# A minibinder for a bacterial DUF2384 domain-containing protein

Let's begin with the surface our binder covers. On this bacterial DUF2384 domain-containing protein, it is a mostly helical patch of small and hydrophobic side chains, with charged residues and a short loop alongside.

Here is the target: MVKTPTEAEKATAGLTAFFSITDEWGLSNDQQRVLLGDPGRTTFFDWKKTRHGKLSRDTIDRLSYLLGIYKALHILFTEKTAQEWLTNPNADPLFGGLSPLDYLLNGRLAALYEVRRYLDHARG

And here is our 63-residue, two-helix starting binder: SNFALKLVDKFFALPKKLDSLKKEFEDFLKNGKSSEEKIKEVKKKIKKYSKEFDEVEDIFGKF

Modelled complex:
């Protein structure tokens, strides 16, 4: 039986997972801000330092899609191949020659959704 | 709280378990000789941990 987390617990878990994933991917602070929907720098560094905060719906959706992307990658691939998939140029029409990571960094919320959906379909 | 940290720990433990199993499966293919039973066991474990990963992510993903 799994405890139902509070909104504060979900935010802390989501931010903690986000920073762990994006640090693993080697992203800069500015790139992390982009994936979070460009929070102000003060807000961003408060989140990164404390793992606490009141998150907008857009930020919550971004966290959810990103965690799902990470999950799907590590279901589909070994850890090494997951990293290679993210950073290598991809000719699939969705990516148009961008790496999937660059696609995520240049896109808005919809890019996160589309990559999550792409990977989930690849699982079957 | 401890709940959030434990949830994150479980979330990141599953990739490591899956990676180990996939490497084991790759070794079976590389060596070209593995019992059908061993291959079935590894595939079953991969399926089990993939389902567990989906369940852990569901706890987060209903943000």
């Amino acid at each position: 039986m799994v405890k139902t987390p509070t909104e504060a617990e979900k935010a802390t878990a989501g931010l903690t997972a986000f920073f762990s994933i994006t640090d693993e991917w080697g992203l800069s602070n500015d790139q992390q801000r982009v994936l979070l929907g460009d929070p102000g720098r003060t807000t961003f560094f408060d989140w990164k330092k404390t793992r606490h905060g009141k998150l907008s719906r857009d930020t919550i959706d971004r966290l959810s899609y990103l965690l799902g992307i990470y999950k799907a990658l590590h279901i589909l691939f070994t850890e090494k191949t997951a990293q290679e998939w993210l950073t290598n140029p991809n000719a699939d029409p969705l990516f148009g020659g961008l790496s999937p990571l660059d696609y995520l960094l240049n896109g808005r919320l919809a890019a996160l959704y589309e990559v999550r959906r792409y990977l989930d379909h690849a699982r079957g | 709280s401890n709940f959030a940290l434990k949830l994150v720990d479980k979330f990141f433990a599953l990739p490591k378990k899956l990676d180990s199993l996939k490497k084991e499966f790759e070794d079976f293919l590389k060596n070209g000789k593995s019992s059908e039973e061993k291959i079935k066991e590894v595939k079953k474990k991969i399926k089990k941990y993939s389902k567990e990963f989906d369940e852990v992510e569901d706890i987060f993903g209903k943000f």

Every structure and outcome comes from prediction, not measurement. Each candidate is built on the running best, and its mutations carry forward only if it does better. Residues belong to the binder unless I assign them to the target.

## F11->M, F53->D, I59->V, K62->E

Consider F11->M, F53->D, I59->V and K62->E, which greatly worsen predicted binding. Originally, F11 rests against target L67 and Y70, and F53 against target K71 and I75. The candidate has no reliable placement. A charge beside target I75 may be costly, but we cannot separate the four mutations.

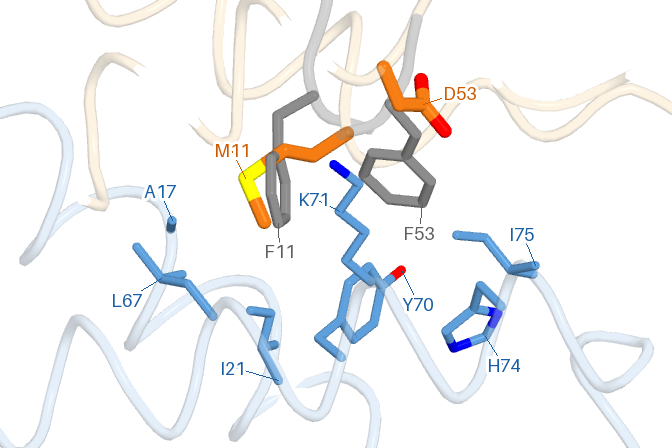
F11->M and F53->D, old side chains gray and new orange, with target L67, Y70, K71 and I75 in blue. Throughout, dashed lines are the polar contacts of just the one model drawn; a bond that most other predictions lack is treated as absent in the text.

## K16->E, F63->M

With K16->E and F63->M, predicted binding appears sharply diminished. K16 only grazes target E79, and glutamate finds no lasting partner. F63 nestles among target K10, G14, I60, L63 and S64, of which methionine keeps just K10 and I60. Lost packing, added negative charge or both may matter.

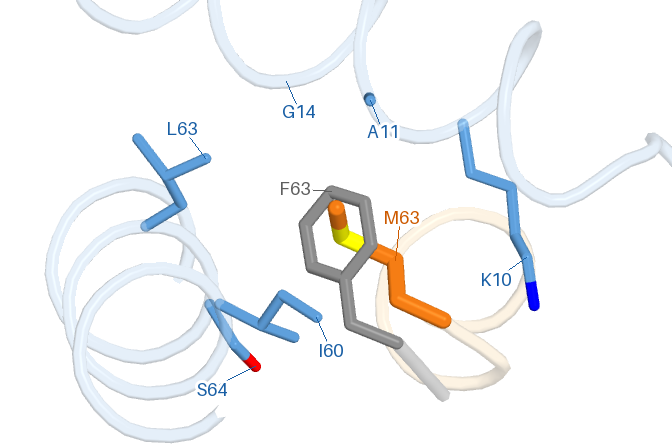
F63->M beside target K10, G14, I60, L63 and S64.

## F12->G, L18->I, E26->D, E57->R

Predicted binding for F12->G, L18->I, E26->D and E57->R: far worse than the running best's. No convincing pose emerges. Glycine removes the ring covering target A17, S20, I21 and Y70, while arginine reverses a charge that pairs with target K71 and R116. Either could hurt.

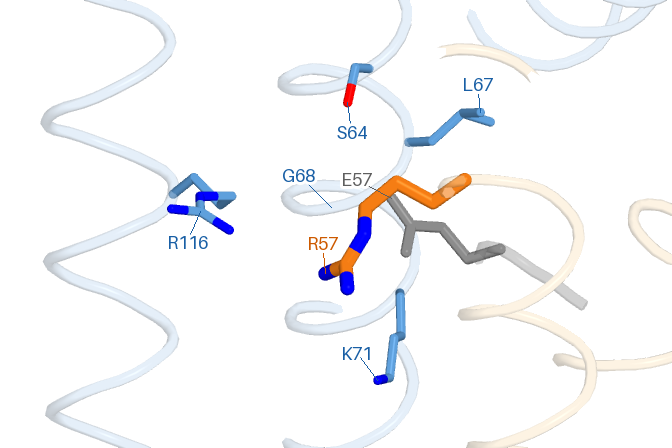
E57->R near target G68, K71 and R116.

## F3->M, K16->V, D54->Q, F60->A

In the F3->M, K16->V, D54->Q, F60->A candidate, modelled binding is much weaker. Its position is uncertain, so we reason from the starting contacts. Glutamine cannot reproduce D54's salt bridges to target K71 and R123, and alanine probably leaves a gap over target A13, G14 and L67.

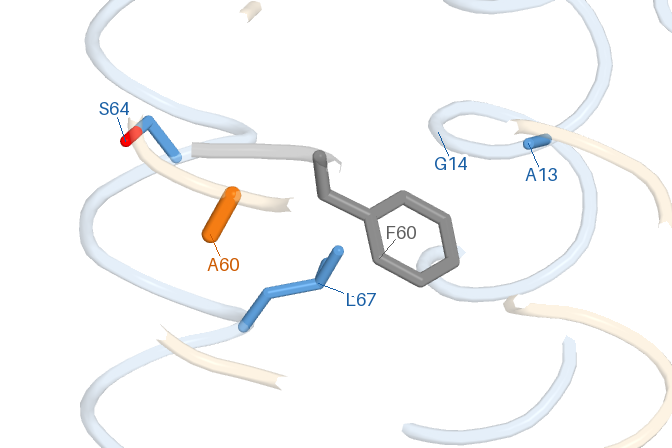
F60->A, laid onto the earlier pose, with target A13, G14 and L67.

## V8->F, E26->Q, F53->I, F60->K

We evaluate V8->F, E26->Q, F53->I and F60->K, and this binder is predicted to bind far more weakly. It cannot be placed with confidence. Phenylalanine may crowd target A13 and T16, where valine fits, and lysine brings charge into F60's hydrophobic seat.

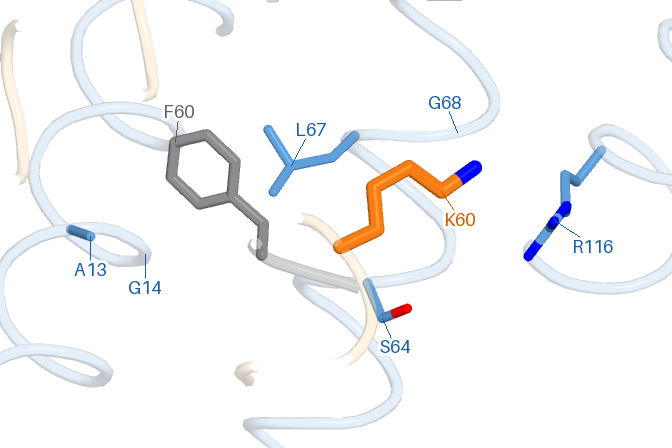
F60->K near target A13, G14 and L67.

## F3->T, L18->Q

Placed in the running best, F3->T and L18->Q shift predicted binding steeply downward. F3 ordinarily leans on target P5 and E9, and L18 on target I75. Both replacements are more polar and plausibly weaken that packing, though we have no dependable pose to check.

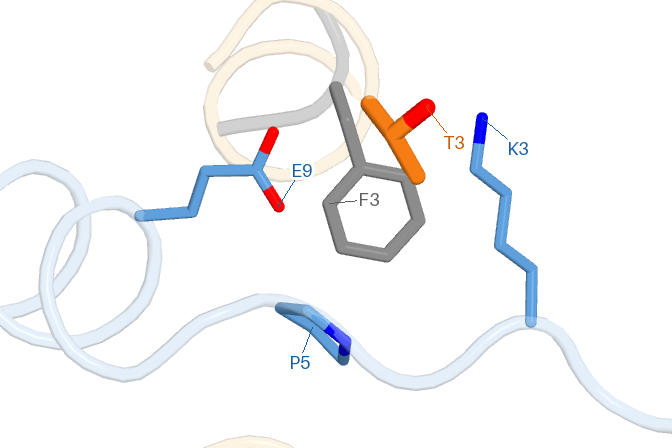
F3->T beside target K3, P5 and E9.

## L18->N, D19->H

Now take L18->N and D19->H, which severely worsen modelled binding. Asparagine loses leucine's contact with target I75. Histidine lies against target T78, giving up aspartate's hydrogen bond to the target E79 backbone. E26 gains hydrogen bonds to target T78, apparently too little compensation.

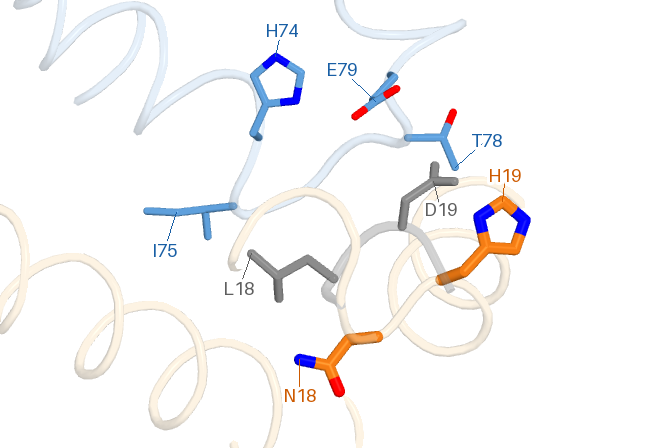
L18->N and D19->H with target H74, I75, T78 and E79.

## V8->P, F11->Y, F12->M, D54->S

With V8->P, F11->Y, F12->M and D54->S, computed binding appears greatly reduced. Most packing survives, and Y11 adds a hydrogen bond to the target L67 backbone. But serine trades two salt bridges for a hydrogen bond to target K71, and proline may strain the first helix.

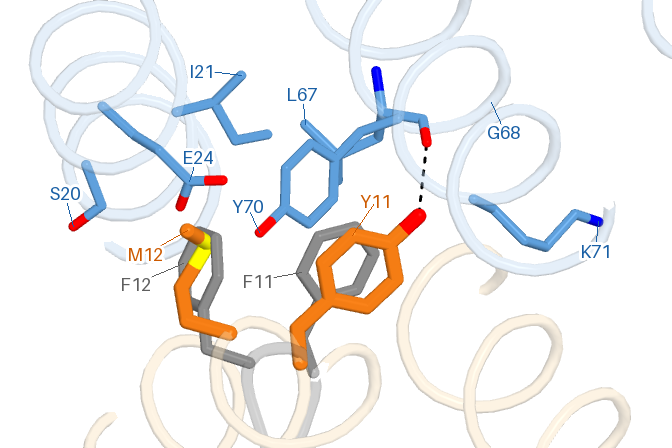
F11->Y and F12->M against target S20, I21, L67 and Y70.

## F3->L, F53->W, D54->P, F63->L

Expected binding for F3->L, F53->W, D54->P and F63->L: far below the running best's. The pose is unresolved. Proline removes the charge facing target K71 and R123 and may distort the second helix, while tryptophan may crowd target I75.

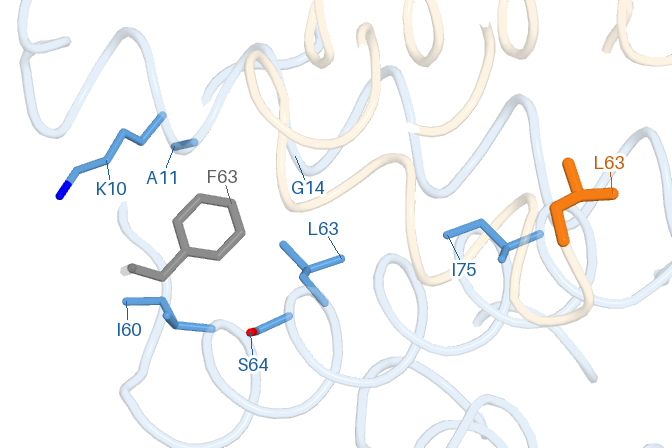
F63->L, laid onto the earlier pose, near target K10, G14 and I60.

## F3->Y, D19->N, S50->A, F63->L

In the F3->Y, D19->N, S50->A, F63->L candidate, predicted binding is about as strong as before, so we keep the starting design. Tyrosine preserves the ring's packing and hydrogen-bonds to the target K3 backbone. N19 retains the bond to the target E79 backbone, and A50 still meets target I75. Leucine touches only target K10, suggesting that F63's wider packing is dispensable or offset here.

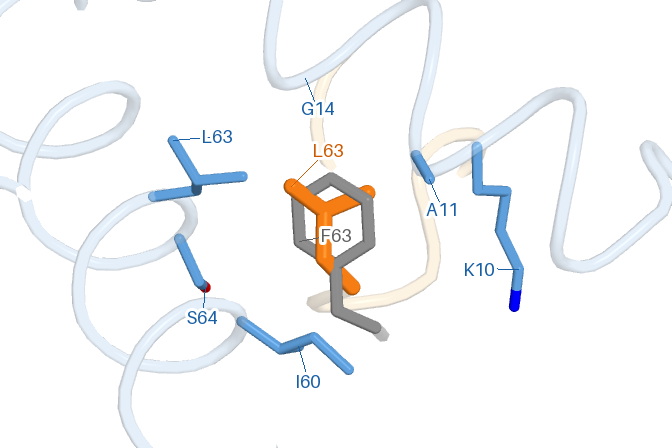
F63->L with target K10, G14, I60 and S64.

## K22->M, D54->Y

Next come K22->M and D54->Y, and this binder is expected to bind much more weakly. No trustworthy pose appears. Methionine's side chain cannot donate lysine's hydrogen bonds to the backbone of target H74, I75 and F77, and tyrosine lacks D54's charge. Two polar anchors probably go together.

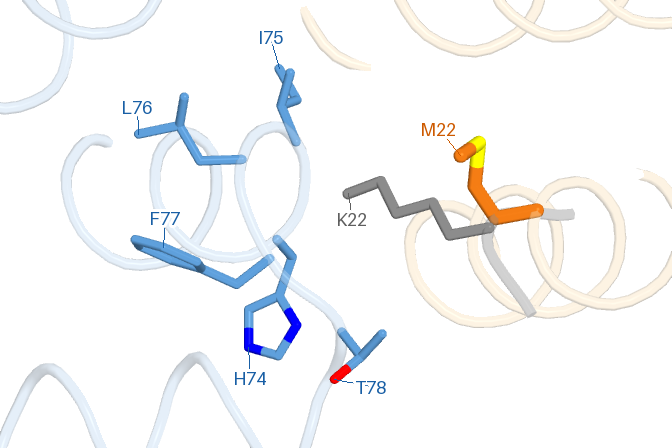
K22->M beside target H74, I75 and F77.

## K22->S, F53->D, D54->E, K62->Y

Introducing K22->S, F53->D, D54->E and K62->Y lowers predicted binding drastically and leaves the placement unclear. Position 54 stays acidic, but serine may fall short of the backbone around target I75, and aspartate removes the ring covering that residue.

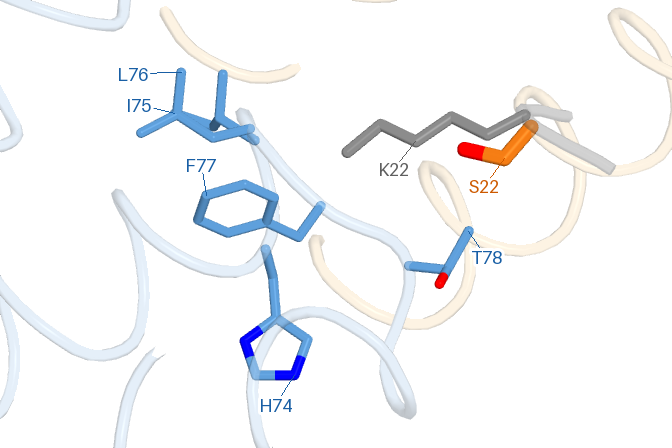
K22->S near target H74, I75 and F77.

## P15->A, K22->N, F28->L, E57->Q

Consider P15->A, K22->N, F28->L and E57->Q, which improve predicted binding and give us a new running best. Asparagine's amide keeps the hydrogen bonds to the backbone of target H74, I75 and F77. Glutamine exchanges salt bridges for hydrogen bonds to target K71 and the target S64 backbone.

Alanine still touches target H74 and may steady the helix better than proline, while position 28 stays off the interface. No single mutation can claim the gain.

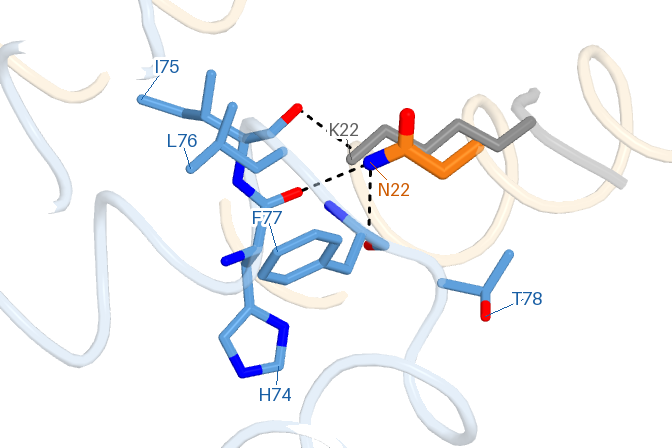
K22->N with target H74, I75, F77 and T78.

## G61->D, F63->L

With G61->D and F63->L added, modelled binding appears enhanced, and both carry forward. Glycine scarcely reaches target S64, whereas aspartate hydrogen-bonds to it. F63, by now touching target K10 and I60, becomes a leucine that meets target P5 and K10 and bonds to that lysine through its own backbone. Together they may secure the binder's tail.

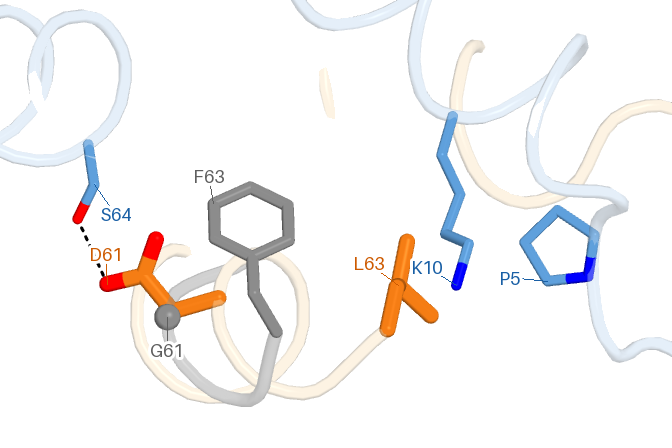
G61->D and F63->L, with the old binder laid onto the new pose, beside target P5, K10 and S64.

## K23->L, Q57->A, F60->R, D61->R

Predicted binding for K23->L, Q57->A, F60->R and D61->R: far worse than the running best's. Without a credible pose, we can only infer why. The side chains bonding to target S64 and K71 at positions 57 and 61 are gone, and R60 puts charge where a ring covers target A13 and L67.

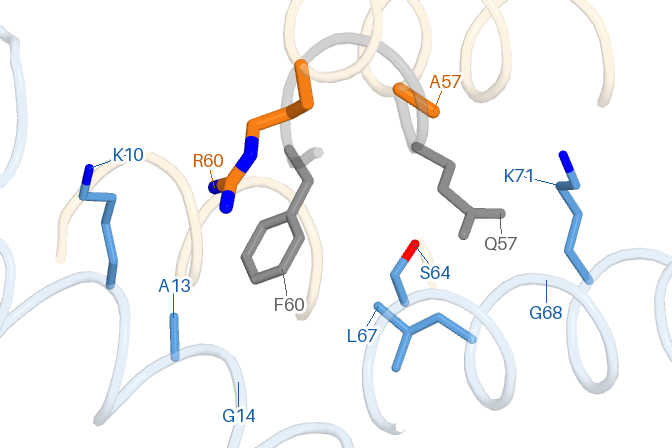
Q57->A and F60->R, laid onto the earlier pose, with target A13, S64, L67 and K71.

## D19->N, K40->D

In the D19->N, K40->D candidate, computed binding roughly matches the running best's, so neither is kept. Asparagine retains the hydrogen bond to the target E79 backbone while removing a like charge, suggesting that repulsion costs little. Position 40 makes no steady contact either way.

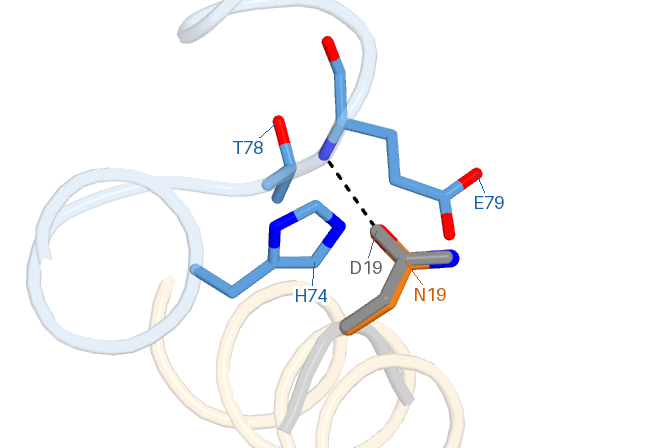
D19->N near target H74, T78 and E79.

## What this target wants

The best design overall carries P15->A, K22->N, F28->L, E57->Q, G61->D and F63->L: SNFALKLVDKFFALAKKLDSLNKEFEDLLKNGKSSEEKIKEVKKKIKKYSKEFDEVQDIFDKL

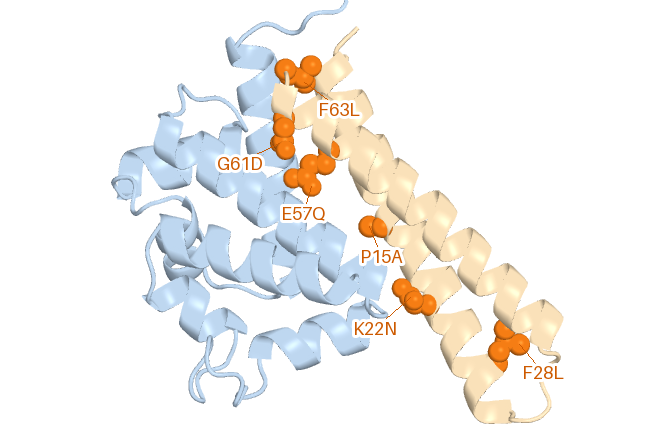
The final complex, target pale blue and binder pale orange, with mutated side chains as orange spheres.

Because the mutations come in groups, our lessons about single positions are inferences. The predictions favor a hydrophobic core: compact V8 over target A13 and A17, aromatic F11 and F12 around target Y70, L18 and F53 on target I75, and F60 against target A13 and L67.

Around that core, they favor a hydrogen-bond donor at 22 that reaches the target backbone, aspartate at 54 for target K71 and R123, and polar partners at 57 and 61 for target S64. Position 19 accepts aspartate or asparagine, alanine suits 15, and leucine suffices at 63. They disfavor candidates that put charged, polar or tiny residues in the core, add prolines within helices, or strip away those polar anchors.